Substitutions in a Nanobody Designed Against a Phosphoribosyltransferase Domain

The target was a phosphoribosyltransferase domain-containing protein from Heteroderinae, possibly a single domain of it.

Target sequence: MEESAERRALVVEDGAGHPLSLFSVPDCYCADIDSVLIPHGLIHDRIRQLATEIHREIGDRPLVLICLLKGAYRFFAVLAEWLAELRLTCNSGLSSIDGSLGGANVLLVDDIFDTGLTMSRVVESLNALTEPGGRIWTAVLLTKRTPRRRKDALREDFVAFSIPDRFVVGFGMDYNQRFRDLSHICVISQSGIAKYKSGR

Starting nanobody, numbered sequentially rather than by an antibody scheme: QVQLQESGGGLVQAGGSLRLSCAASGSTSSILAMGWYRQAPGKEREFVAGITSSGRTNYADSVKGRFTISRDNDTVYLQMNSLKPEDTAVYYCAAIVRLGLGGVLLKDYWGQGTQVTVSS

Computed backbone of the complex, before any changes:
């Protein structure tokens, strides 16, 4: 039976979250954060395994990684280095051809998949670049379990975590230019939302 | 684009040592991993040692404890001690690079190779 990418994701349960007191969170954010949803160490371990899953599917074929948004840059950097290590150490043969301008395989990398609309538009725009013989793959750090998800949107190919429909920040993801420097993925509090809403 | 140039190969007696160097030129800030492969006559190319941009190292089982990979900026070194006739091969430098500003092309770049010959 074929397994969906979301079923291979690490599932974060609807009621999950850890008290801030158990984790290192900058003092300036302590009132702004409700909980640590996904700790830093778990994020890194899951990304390492996700890279292995991607490598098993794509192998040594030429691959272009594209980072869609600034919020995904930290995920992108960690993933790309693991993929490079796998190619260097697990290359089972010689590269048969170099990448050309057309027909390349593409991995689109993003932080959160919730409605699917942005990813679907980017895939549509890039399809001509991968034909013939190329493919567009998608990888996300987080997929949200949300009713806002469009039924006609693309399904993500690789997913690190499946999370409840919560407002998350950290690990590069922001709210109004704040919280990117959190090492954990955290749930923002109502007071944090209010505090930074207008950039005061 | 990246260009890789190996040096340091040669003839050495069994039990001896050699140090290989691989200098990368071009867009070297984009290198994610570098390492060494080798190919003996009539055999497939095999992984020897690698080092990532963050400093993680990997070694083939056949060379662990005898070979050490290290990096200084854009040059990677392979210190080969306690050499055996079985280590005789052409040694190739390889790099996995990112290309471009908006994306990363994961593509192998290879040097021309340097011969290492270990006499009994």

All structures and binding effects described here were inferred by computation rather than observed.

Step 1. The binder's leucine 32 was changed to methionine and leucine 106 to tryptophan. Leu32, in CDR1, had rested on Ala80 and Ala84 of a target helix. Leu106, in CDR3, had packed against the target's Leu65, Leu83 and Arg87, its backbone hydrogen-bonded to that of Leu63. The complex was predicted to form far less readily. No reliable pose emerged, perhaps because tryptophan overfilled the space that held leucine.

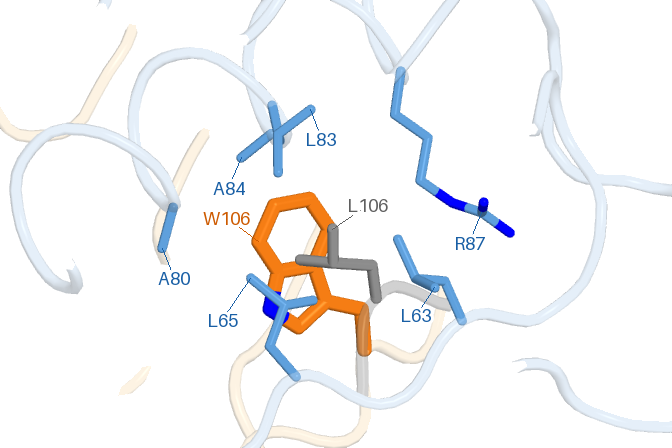
Leucine 106 to tryptophan near the target's Leu65, Leu83 and Arg87, with the old side chain gray, the new one orange and target residues blue. Each close-up shows one of several predicted models, with close polar atoms joined by dashes; the description keeps to bonds found in a majority of the models.

Step 2. The starting design remained the current lead. Its glycine 50 (CDR2), which grazed the target's Leu88, became leucine, and isoleucine 96 (CDR3), which lay against the target's Ala84, Arg87 and Leu88, became tyrosine. Predicted binding went down sharply, and the binder could not be placed with confidence. Both substitutions added bulk beside the same helix and may have crowded it.

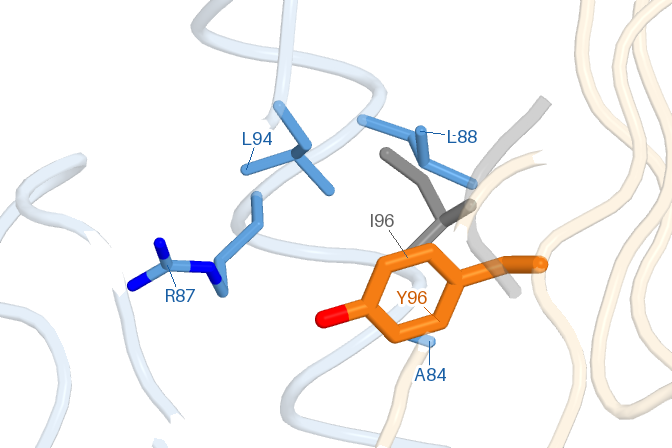
Isoleucine 96 to tyrosine, with the target's Ala84, Arg87 and Leu88.

Step 3. Threonine 52 was changed to serine and isoleucine 96 to valine. Thr52, in CDR2, had packed against the target's Glu81 and Glu85, and Ile96 farther along that helix. Scoring the pair suggested much poorer binding, with no dependable pose. Each substitution removed only a methyl group, and the contacts did not explain so large an effect.

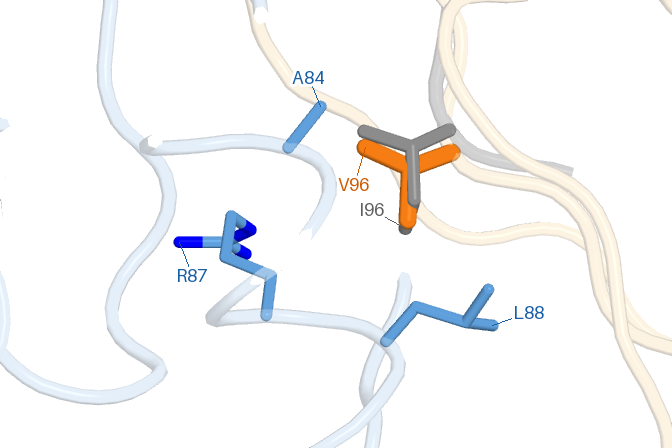
Isoleucine 96 to valine, with the target's Ala84, Arg87 and Leu88.

Step 4. Glycine 35 (CDR1), which had brushed the target's Leu88, became methionine. Serine 54 (CDR2), which had hydrogen-bonded to the target's Glu81 through both backbone and side chain, became asparagine. The complex was expected to form much less readily, and its arrangement was uncertain. Methionine may have lacked room, or the longer asparagine may have misaligned the hydrogen bonds.

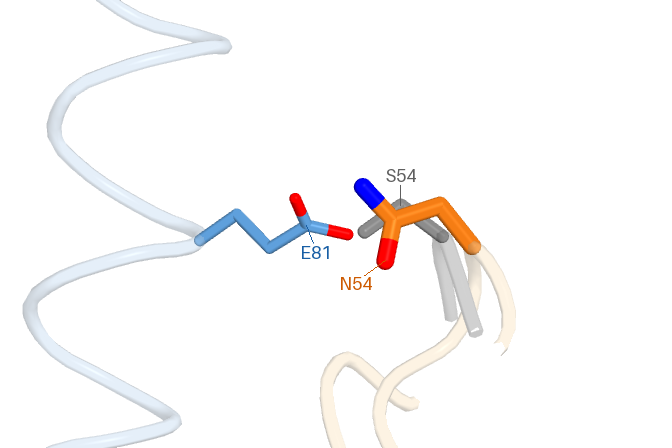
Serine 54 to asparagine beside the target's Glu81, with the variant laid onto the earlier pose.

Step 5. In CDR2, isoleucine 51 and arginine 56 were each changed to leucine. Ile51 had hardly reached the target's Leu88, whereas Arg56 had formed salt bridges with its Glu81 and Glu85 and leaned on its Trp82. Modelled binding fell steeply, leaving no trustworthy pose. Removing a positive charge opposite two glutamates was the likelier cause.

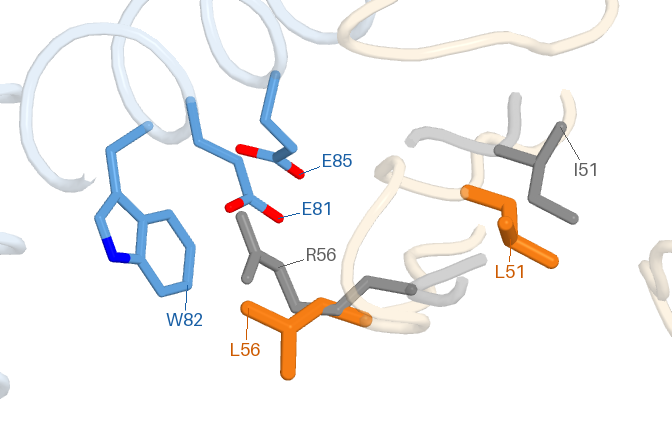
Arginine 56 to leucine and isoleucine 51 to leucine, with the target's Glu81, Trp82 and Glu85.

Step 6. Glycine 35, beside the target's Leu88, became serine, and leucine 105 (CDR3), in faint contact with the target's Leu63 and Val64, became isoleucine. Scoring suggested far poorer binding, and no convincing pose was found. Such light contacts explained little, although a second setback involving position 35 hinted that it had no room for a side chain.

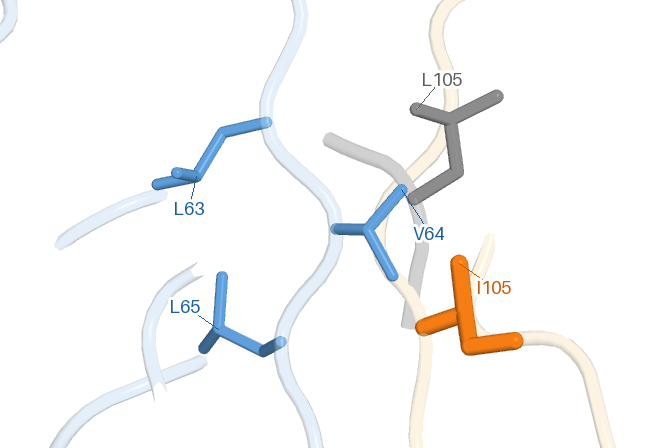
Leucine 105 to isoleucine, with the target's Leu63, Val64 and Leu65.

Step 7. Leucine 32 was changed to valine and aspartate 108 to tyrosine. Leu32 had covered the target's Ala80 and Ala84, while Asp108, in CDR3, had no lasting target contact. The complex was predicted to form far less readily, with no reliable pose. Valine may have fallen short of the alanines, or the tyrosine ring may have been hard to accommodate.

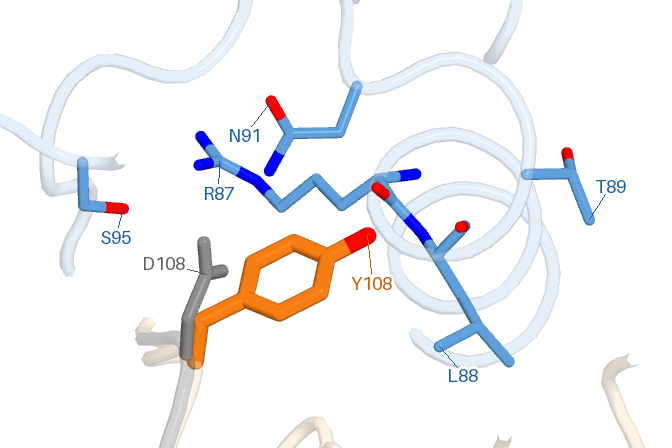
Aspartate 108 to tyrosine, laid onto the earlier pose near the target's Arg87, Leu88 and Ser95.

Step 8. In CDR3, arginine 98 became histidine and valine 104 became alanine. Arg98 had no steady partner on the target. Val104 had packed against the target's Leu65 and Phe76 and shared a backbone hydrogen bond with Leu65. Predicted binding went up, and this variant became the current lead. His98 now packed on Phe76, and Ala104 kept both interactions with Leu65. The binder's Gly102 gained a backbone hydrogen bond to the target's Cys67, although Ile96 lost its packing on the target's Leu88. Together, the substitutions probably let CDR3 pair more fully along the target's strand.

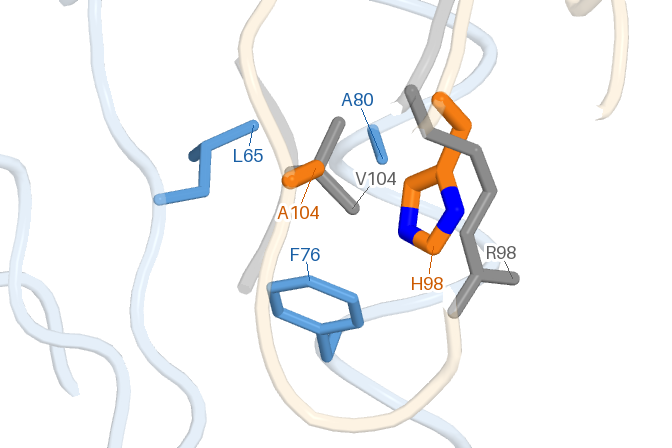
Valine 104 to alanine and arginine 98 to histidine, with the target's Leu65, Phe76 and Ala80.

Step 9. In the new lead, leucine 32, over the target's Ala80 and Ala84, became isoleucine, and leucine 105, skimming the target's Leu63 and Val64, became methionine. Scoring suggested much poorer binding, so neither was kept. Ile32 held both alanines, Met105 packed on Val64, and the binder's Asn58 gained packing on the target's Glu85. However, the binder's Ala104 and Leu106 lost packing on Leu65 and Arg87, respectively. CDR3 may have loosened, though these shifts seemed small for such a decline.

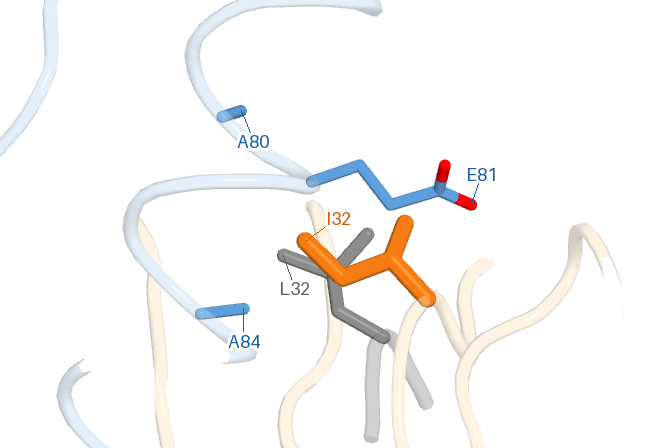
Leucine 32 to isoleucine, with the target's Ala80, Glu81 and Ala84.

Step 10. Arginine 56, bridging the target's Glu81 and Glu85, was changed to lysine, and glycine 102, backbone-bonded to the target's Cys67, to aspartate. The complex was expected to form far less readily than the current lead's, and no pose was dependable. Lysine kept the charge but lacked arginine's broad hydrogen-bonding group, and aspartate may have restricted a backbone that needed glycine's flexibility.

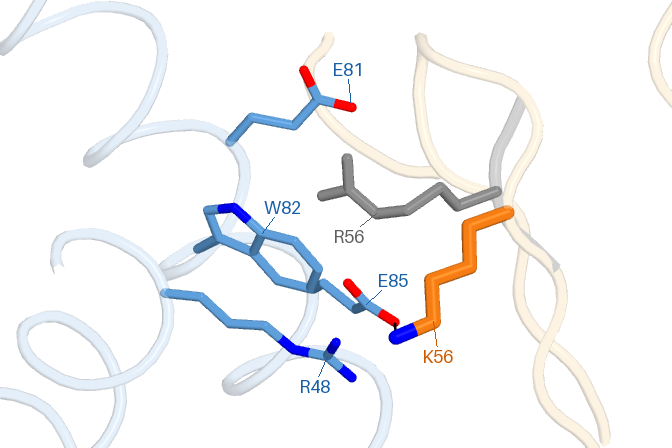
Arginine 56 to lysine, with the target's Glu81, Trp82 and Glu85.

Step 11. Leucine 32, on the target's two alanines, became isoleucine, and asparagine 58 (CDR2) became histidine. Asn58 had hydrogen-bonded to the target's Glu85 and packed against its Thr89. Computed binding dropped sharply, and the binder's placement was uncertain. The histidine ring may have been unable to reproduce the amide's hydrogen bond.

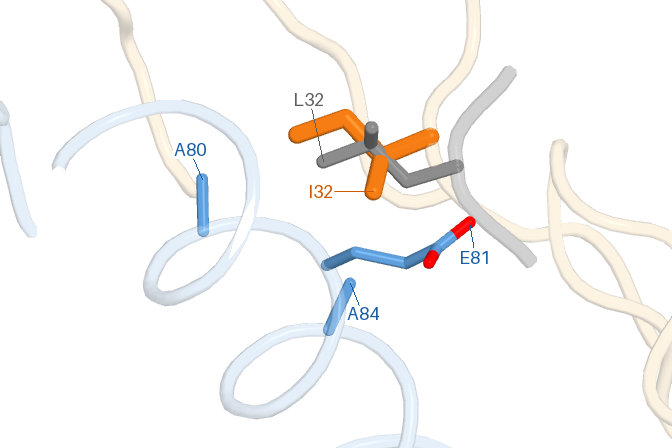
Leucine 32 to isoleucine beside the target's Ala80, Glu81 and Ala84.

Step 12. Leucine 32 was again changed to isoleucine, now with aspartate 108 to asparagine. Leu32 had touched the target's Ala80 and Ala84, and in the current lead Asp108 hydrogen-bonded to the target's Ser95. Scoring suggested essentially unchanged binding, and the lead stood. Ile32 traded Ala80 for Glu81, while Asn108 lost the bond and merely grazed the target's Leu88. The binder's Thr52 gained a hydrogen bond to Glu81, and its Ile96 and Leu106 gained packing on Leu88 and Leu63, respectively. Gains and losses apparently balanced.

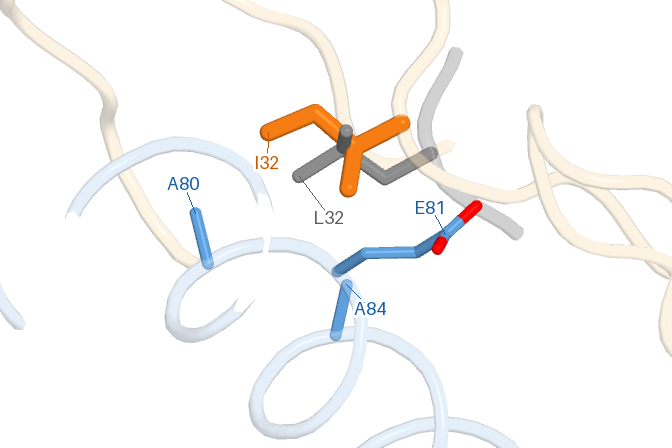
Leucine 32 to isoleucine near the target's Ala80, Glu81 and Ala84.

Step 13. Threonine 52 became serine, leucine 105 aspartate and leucine 106 isoleucine. Thr52 had lain against the target's Glu81 and Glu85, Leu105 lightly against its Leu63 and Val64, and Leu106 among its Leu65, Leu83 and Arg87. The complex was predicted to form much less readily, without a credible pose. A charge beside nonpolar residues, a differently branched side chain at 106 or the lost threonine methyl could each have contributed.

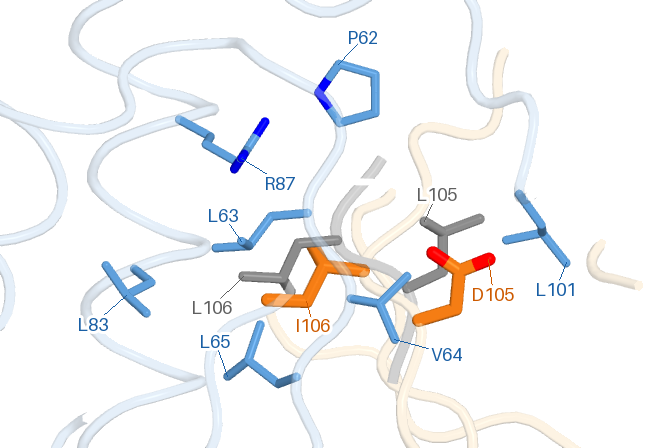
Leucine 106 to isoleucine and leucine 105 to aspartate, with the target's Leu63, Val64, Leu65, Leu83 and Arg87.

Step 14. In CDR3, isoleucine 96 became serine, glycine 103 isoleucine and leucine 105 methionine. Ile96 had packed on the target's Ala84 and Arg87. Gly103 had brushed the target's Leu65 and Phe76, and Leu105 its Leu63 and Val64. Predicted binding went up, and all three were carried into a new lead. Ser96 only grazed Ala84, Ile103 lightly met Val64, Leu65 and Phe76, and Met105 packed on Val64. The binder's Arg56 gained packing on Glu85 and its Leu106 on Ala84, while Ala104 lost packing on Leu65. The loop may have settled differently around the smaller serine. Since Met105 had also accompanied a decline, the combination probably mattered.

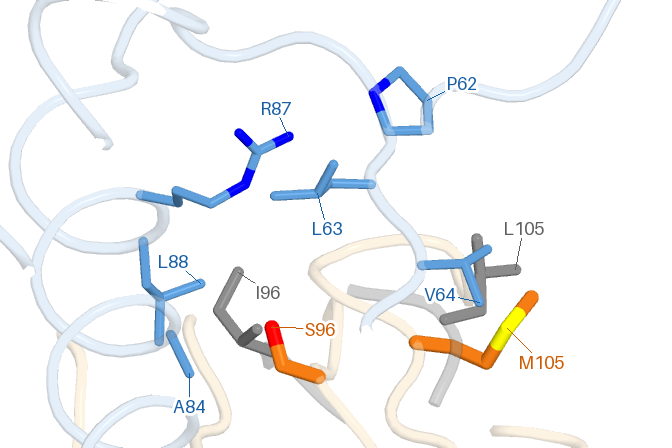
Leucine 105 to methionine and isoleucine 96 to serine, with the target's Val64, Ala84 and Arg87.

Step 15. This lead received leucine 32 to isoleucine and aspartate 108 to asparagine. Leu32 had sat on the target's Ala80 and Ala84, and Asp108 now lacked a steady target contact. Scoring suggested better binding, and both were kept. Ile32 added the target's Glu81 while holding both alanines, and Asn108 lightly touched the target's Ser95 and Ser96. The pair had been neutral in step 12 and may have helped here because neither the Ala80 contact nor a Ser95 hydrogen bond was sacrificed.

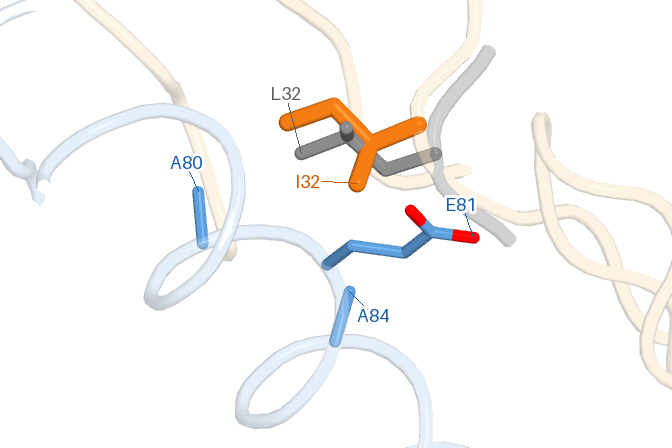
Leucine 32 to isoleucine alongside the target's Ala80, Glu81 and Ala84.

The design from step 15 was the best overall, with a confidently modelled interface and far better predicted binding than the start.

Final nanobody: QVQLQESGGGLVQAGGSLRLSCAASGSTSSIIAMGWYRQAPGKEREFVAGITSSGRTNYADSVKGRFTISRDNDTVYLQMNSLKPEDTAVYYCAASVHLGLGIAMLKNYWGQGTQVTVSS

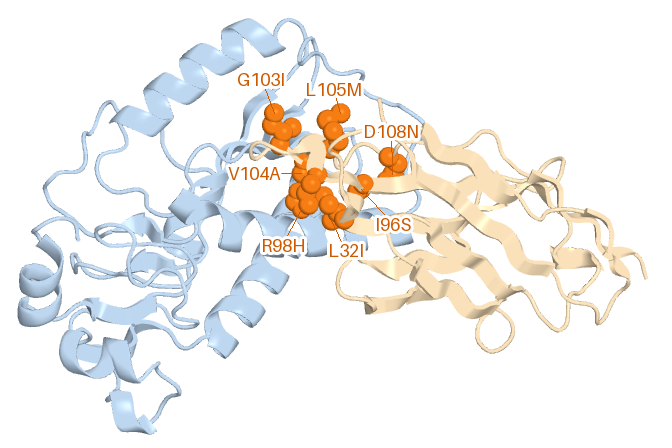
The final complex, with the target pale blue, the binder pale orange and side chains differing from the start as orange spheres.

The predictions favored a binder that engaged both the target's helix and its neighboring strand. On the helix, the acidic Glu81 and Glu85 called for the binder's Arg56 and the short hydrogen-bonding side chains of Thr52, Ser54 and Asn58. The target's Ala80 and Ala84 suited leucine or isoleucine at binder position 32, while its Leu88 was met by the binder's Ala33, Tyr37 and Phe47.

Along the strand, the binder's Gly102, Ala104 and Leu106 made backbone hydrogen bonds to the target's Cys67, Leu65 and Leu63. Leu106 also supplied nonpolar packing between strand and helix, while the binder's His98 covered the target's Phe76 and its Met105 covered Val64. Small residues at binder positions 96 and 104 were favored in combination with other CDR3 substitutions.

The predictions argued against replacing the binder's glycines at 35, 50 and 102, altering its glutamate-facing residues or Leu106, placing aromatic rings at 96 or 108, and putting a negative charge at 105. Because no substitution was tried alone, these cautions rested on combinations, and the same substitution could fare differently in a different lead.